Interviewer: The target is bacterial diaminohydroxyphosphoribosylaminopyrimidine deaminase: MSHEAFMLLALAVSEQALPDCLPNPPVGCVIVRDGKVIATGYTHAPGLHHAEMDALSKVSGSLEDCDMYVTLEPCSFTGRTPSCARALVKRNIGRLFVSVIDPHPRNQGKGIDIVRKDVPRVEIGLCASEVSTFLTPYPG

The starting binder is a nanobody: EVQLVESGGGLVQPGRSLTLSCAASGFTIEDFIMGWYRQAPGKQRELVAAIFGENMAYADSVKGRFTISRDNAKNSIYLQMNSLRPEDTALYYCAAKNRAGGQRYWGQGTQVTVSS

Where do they meet?

Designer: The structures and binding changes here are computational predictions, not observations. Numbering runs sequentially along each chain, without an antibody scheme. The binder's Ile33 in CDR1 and Phe52 and Asn55 in CDR2 cover a nonpolar patch formed by target Ala5, Phe6 and Leu8 on a helix and Val37 on a strand. From the framework, Tyr37 hydrogen-bonds to target Glu15, Leu47 meets target Gln16, and Asp60 pairs with target Lys58. In CDR3, Lys97 and Arg104 form salt bridges with target Glu130 and Glu15, respectively.

Interviewer: What happens with alanine in place of the binder's Phe52, which rests against target Ala5?

Designer: The variant ranks higher and becomes the baseline for further mutations. Ala52 contacts target Leu9, suggesting that a smaller side chain lets the loop settle against the helix.

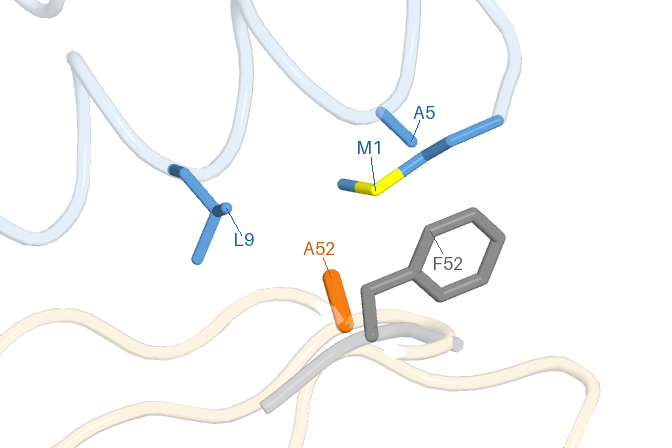
Alanine (orange) in place of Phe52 (gray), with target Met1, Ala5 and Leu9 (blue). Only one of the repeated predictions is pictured each time, with dashes for its possible hydrogen bonds; the discussion ignores those that don't recur across predictions.

Interviewer: Binder Asn55 touches target Met1, Phe6 and Val37 and hydrogen-bonds to the target backbone at Gly35 and Val37. What about aspartate there, plus lysine in place of Arg104, the partner of target Glu15?

Designer: That pair ranks worse and is dropped. No reliable binding arrangement emerges. A charge beside the nonpolar patch may be unfavorable, but neither mutation is tested alone.

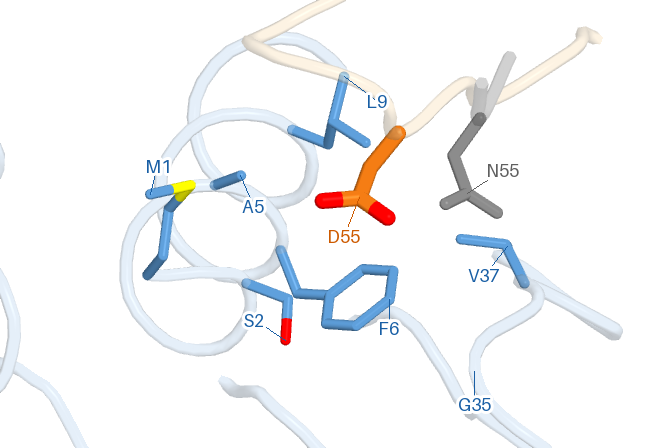
Aspartate in place of Asn55, with target Phe6, Gly35 and Val37.

Interviewer: Suppose the same lysine comes with proline in place of Asn55 and aspartate in place of Gly53, which has no stable contact?

Designer: This ranks far higher, and all three mutations enter the baseline. Pro55 lies against target Ala5 and Phe6, Asp53 grazes target Ser2 and Ala5, and Lys104 keeps the salt bridge. Binder Ala52 gains target Ala5, and binder Lys63 hydrogen-bonds to the backbone of target Ile38. Binder Asp60 is no longer close to the like-charged target Asp54, though Tyr37 loses packing against target Glu15. The loop may fit the patch better, but no single mutation can take the credit.

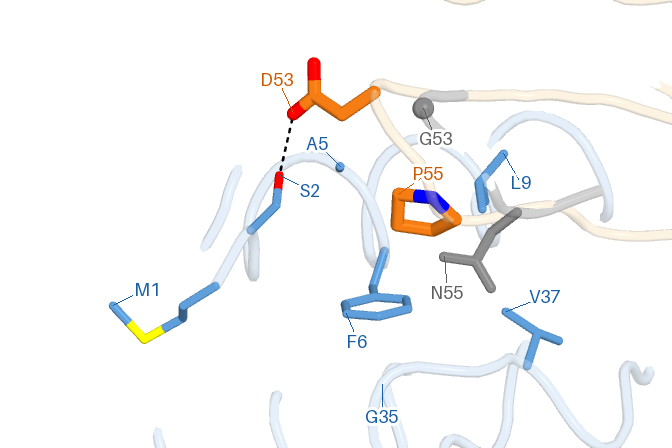
Proline in place of Asn55 and aspartate in place of Gly53, with target Ser2, Ala5 and Phe6.

Interviewer: And valine in place of Ile29, a CDR1 residue without a lasting target contact?

Designer: The ranking hardly moves, so Ile29 stays. Valine makes no lasting contact either, which probably explains it, although binder Asp53 settles against target Ala5.

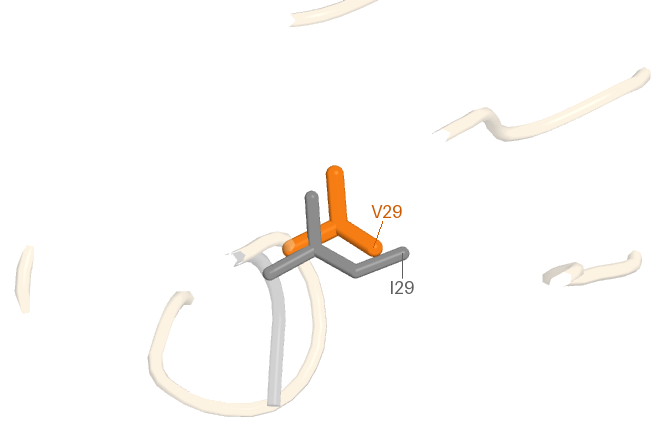
Valine in place of Ile29, with no target residue near enough to show.

Interviewer: In CDR2, Pro55 sits on target Ala5 and Phe6, while Ala57 only brushes target Leu9 and Thr40. What about glycine in place of Pro55 with valine in place of Ala57?

Designer: Together they are expected to enhance affinity, and both are kept. Gly55 makes only light contact, but Val57 nestles among target Leu9, Val13, Val37 and Thr40. Binder Tyr37, Leu47 and Asp53 gain packing against target Glu15, Ala12 and Ala5, respectively. Valine plausibly fills a hydrophobic hollow between helix and strand, though glycine's flexibility may also contribute.

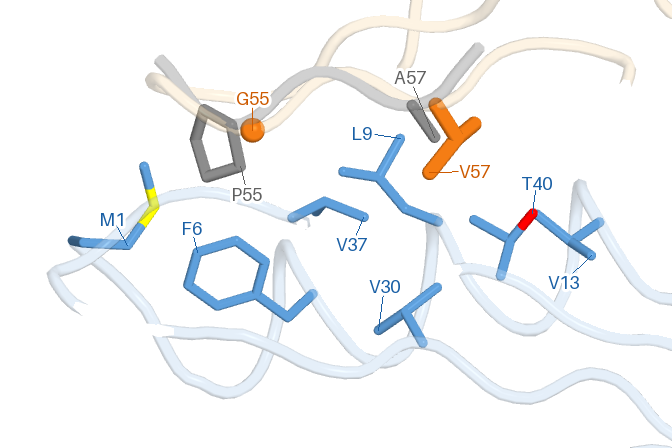
Valine in place of Ala57 and glycine in place of Pro55, with target Phe6, Leu9, Val13, Val37 and Thr40.

Interviewer: How does aspartate fare in place of the binder's Glu54, which leans on target Met1?

Designer: It is predicted to be harmless, with no gain, so the baseline stands. The shorter acid still reaches target Met1, suggesting that length matters little here.

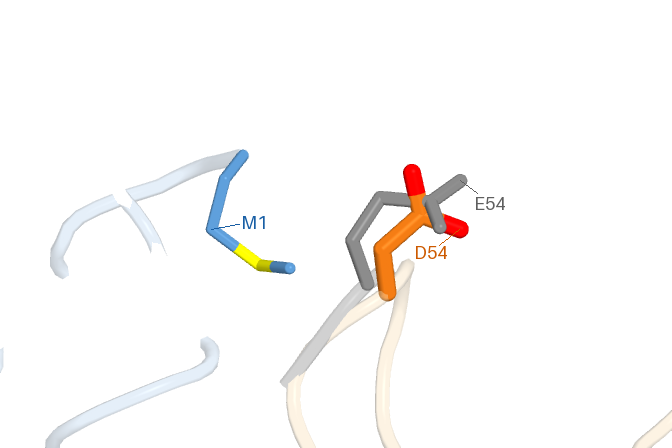
Aspartate in place of Glu54, with target Met1.

Interviewer: In CDR3, Arg99 lies against target Leu8, and the Gly101 backbone hydrogen-bonds to target Glu130. What follows from glutamate in place of Arg99 and isoleucine in place of Gly101?

Designer: The variant ranks far lower. Glu99 touches target Leu8, Leu11 and Glu130 but sits near the negative Glu15, and Ile101 has no stable contact. Among other shifts, binder Lys97 switches its salt bridge from target Glu130 to Glu15. Adding an acid to this acidic region and losing the hydrogen bond could both be costly.

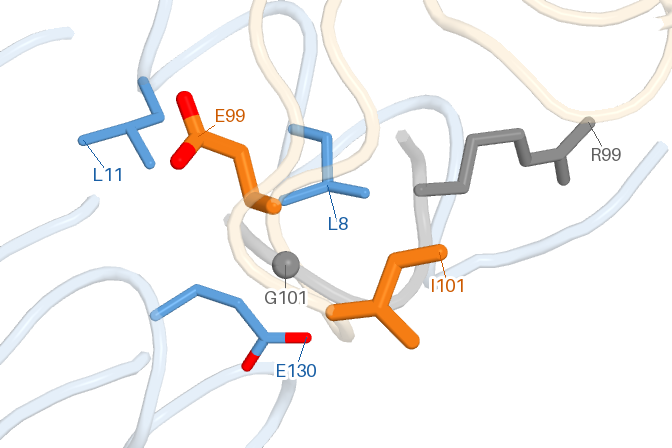
Glutamate in place of Arg99 and isoleucine in place of Gly101, with target Leu8, Leu11 and Glu130 and the old binder overlaid on the new pose.

Interviewer: What about proline in place of Val57, in the hollow by target Leu9 and Val13?

Designer: It is predicted to be very damaging. The binder cannot be placed with confidence. Proline's ring restricts the backbone and removes its amide hydrogen, which may distort this stretch.

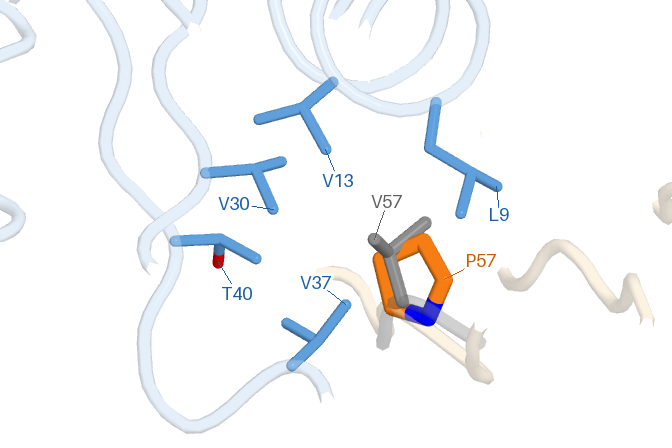
Proline in place of Val57, with target Leu9, Val13, Val37 and Thr40.

Interviewer: And valine in place of Ala50, a CDR2 residue that skims target Leu9 and Ala12?

Designer: That ranks level with the baseline, which keeps alanine. Val50 meets both residues more fully, so extra contact alone does not guarantee a gain.

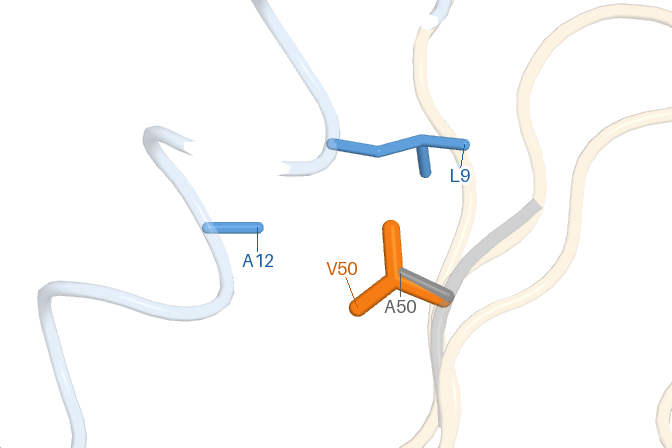
Valine in place of Ala50, with target Leu9 and Ala12.

Interviewer: Gly55 brushes target Met1, Phe6 and Leu9, Tyr58 grazes target Thr40, and Lys97 pairs with target Glu130. What about arginine in place of Gly55, phenylalanine in place of Tyr58 and glutamate in place of Lys97?

Designer: The combination is expected to reduce affinity sharply, and it yields no dependable structure. Glu97 would face another acid, and Arg55 would bring bulk and charge to the nonpolar patch. Either might be responsible.

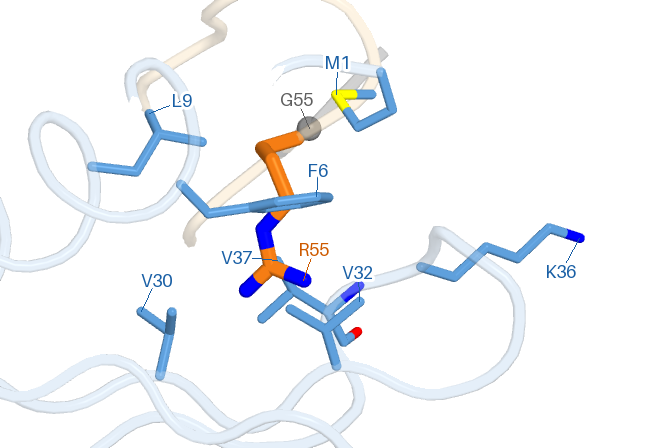
Arginine in place of Gly55, overlaid on the earlier pose, with target Met1, Phe6, Leu9 and Val37.

Interviewer: Take tyrosine in place of Val57, in the hollow, with histidine in place of Gly101, the backbone partner of target Glu130. How does that compare?

Designer: It ranks far worse, and its placement is uncertain. Tyrosine may be too large for the hollow, though histidine could also disturb CDR3.

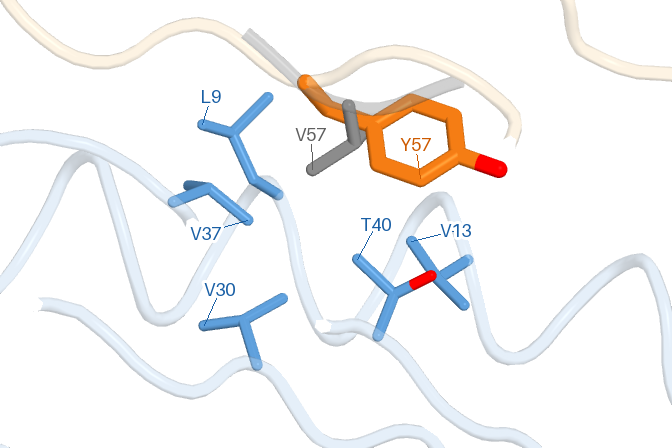
Tyrosine in place of Val57, with target Leu9, Val13, Val37 and Thr40.

Interviewer: Binder Ala52 touches target Ala5 and Leu9, and binder Asp53 shares that Ala5 contact. What about arginine in place of Ala52 and glutamate in place of Asp53?

Designer: They are predicted to be very harmful together. There are no trustworthy contacts to read, but a long, charged arginine probably fits poorly against the nonpolar helix face. Glutamate's share is unknown.

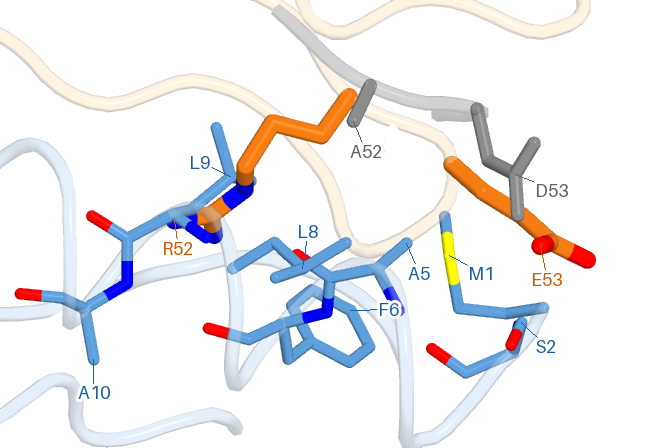
Arginine in place of Ala52 and glutamate in place of Asp53, overlaid on the earlier pose, with target Ala5, Leu8 and Leu9.

Interviewer: What does serine do in place of Val57, amid target Leu9, Val13, Val37 and Thr40?

Designer: The variant ranks far lower. The binder adopts a different pose, in which Ser57 has no persistent contact. A hydroxyl is likely a poor match for the hydrophobic hollow.

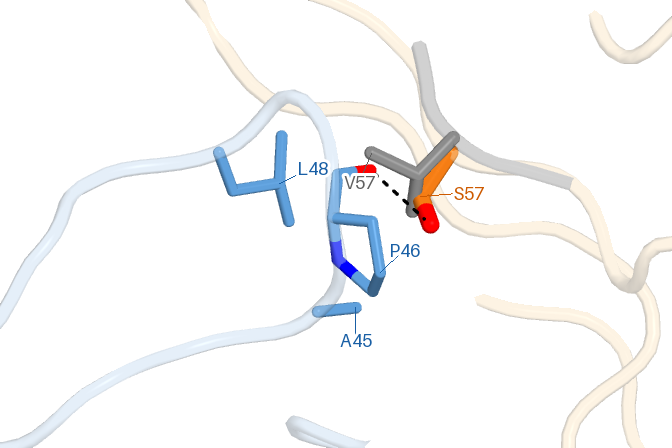
Serine in place of Val57, with target Ala45, Pro46 and Leu48 and the old binder overlaid on the new pose.

Interviewer: In CDR2, Ile51 just reaches target Leu9, and Ala59 target Gln16. What about leucine in place of Ile51 and valine in place of Ala59?

Designer: The pair is predicted to be tolerated but no better, and is not kept. Leu51 remains a glancing contact. Val59 presses on target Gln16 while binder Leu47 loses target Ala12 and Gln16, so gains and losses may cancel.

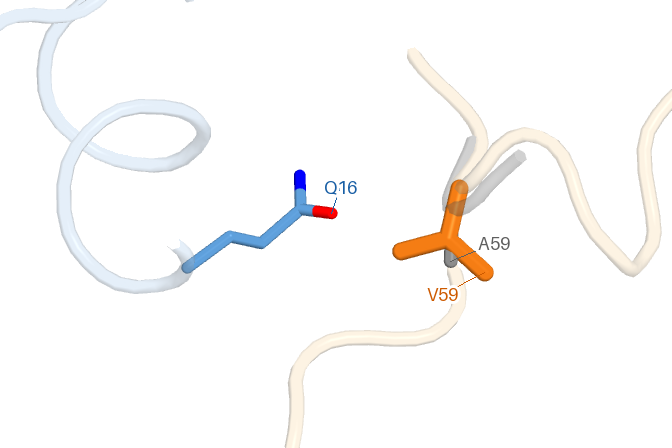
Valine in place of Ala59, with target Gln16.

Interviewer: Tyr58 and Gly102 lightly touch target Thr40 and Glu130, respectively, and Arg99 rests on target Leu8. How about isoleucine in place of Tyr58, glutamine in place of Arg99 and asparagine in place of Gly102?

Designer: That is expected to reduce affinity greatly. Ile58 loses its light contact, while Gln99 and Asn102 keep theirs. Binder Ala52 and Asp53 lose target Ala5, and Val57 loses target Val37. CDR2 may be less well seated, but the contacts do not single out a cause.

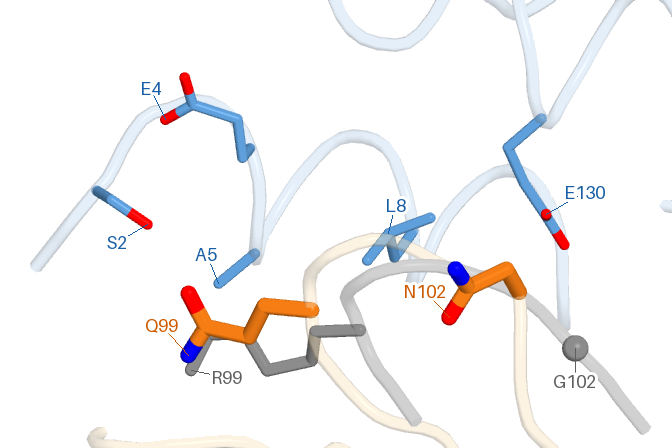
Glutamine in place of Arg99 and asparagine in place of Gly102, with target Leu8 and Glu130.

Interviewer: And asparagine in place of Ile33, which covers target Leu8, with serine in place of Tyr58, beside target Thr40?

Designer: This ranks far worse, with no convincing complex. A polar residue against target Leu8 may be costly, and so may losing the aromatic ring.

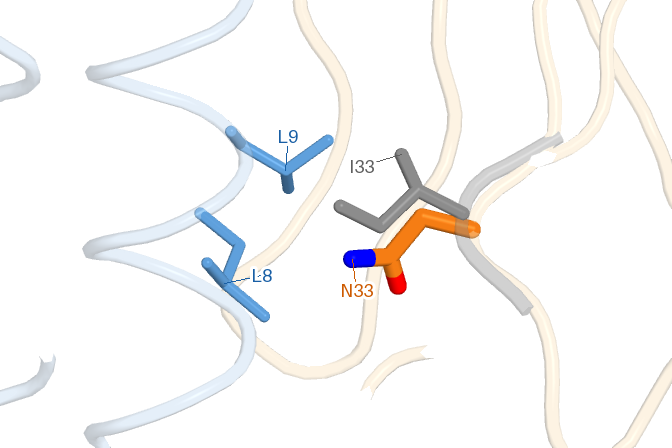
Asparagine in place of Ile33, overlaid on the earlier pose, with target Leu8 and Leu9.

Interviewer: What about valine in place of Ala52, against target Ala5 and Leu9?

Designer: It ranks about the same, and alanine stays. Val52 keeps both contacts, so modest extra bulk seems to fit. The binder's Leu47 backbone gains a hydrogen bond to target Gln16, perhaps offsetting the loss of some framework packing and the Lys97 salt bridge.

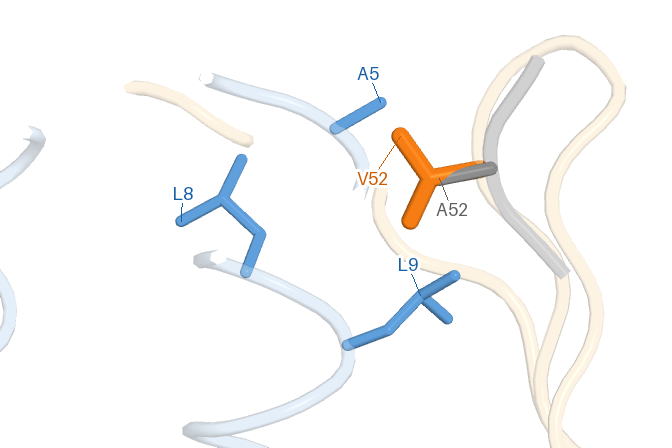
Valine in place of Ala52, with target Ala5, Leu8 and Leu9.

Interviewer: Which design ranks highest overall?

Designer: The baseline carrying Ala52, Asp53, Gly55, Val57 and Lys104, which ranks far higher than the start and has a confidently predicted interface: EVQLVESGGGLVQPGRSLTLSCAASGFTIEDFIMGWYRQAPGKQRELVAAIADEGMVYADSVKGRFTISRDNAKNSIYLQMNSLRPEDTALYYCAAKNRAGGQKYWGQGTQVTVSS

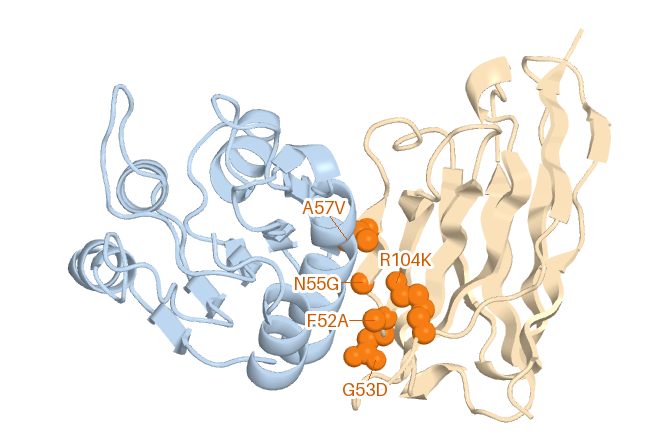
The whole complex, with the target pale blue, the binder pale orange and side chains that differ from the start as orange spheres.

Interviewer: What does this target want from a binder?

Designer: The predictions favor a compact hydrophobic core: valine at binder position 57 between the target's helix and strand, alanine or valine at 52 against target Ala5 and Leu9, and glycine or proline at 55. The best design also keeps Ile33 and Arg99 on target Leu8, and Leu47 on target Ala12 and Gln16.

Around that core, they favor positive charges and hydrogen-bond donors facing the target's acids: Lys104 and Tyr37 for target Glu15, and Lys97 and the Gly101 backbone for target Glu130.

The clearest things to avoid are proline and serine at binder position 57. On the weaker evidence of combined mutations, the predictions also disfavor tyrosine at 57, charges at 52 or 55, acids at 97 or 99, a polar residue at 33, and replacing Tyr58 or Gly101.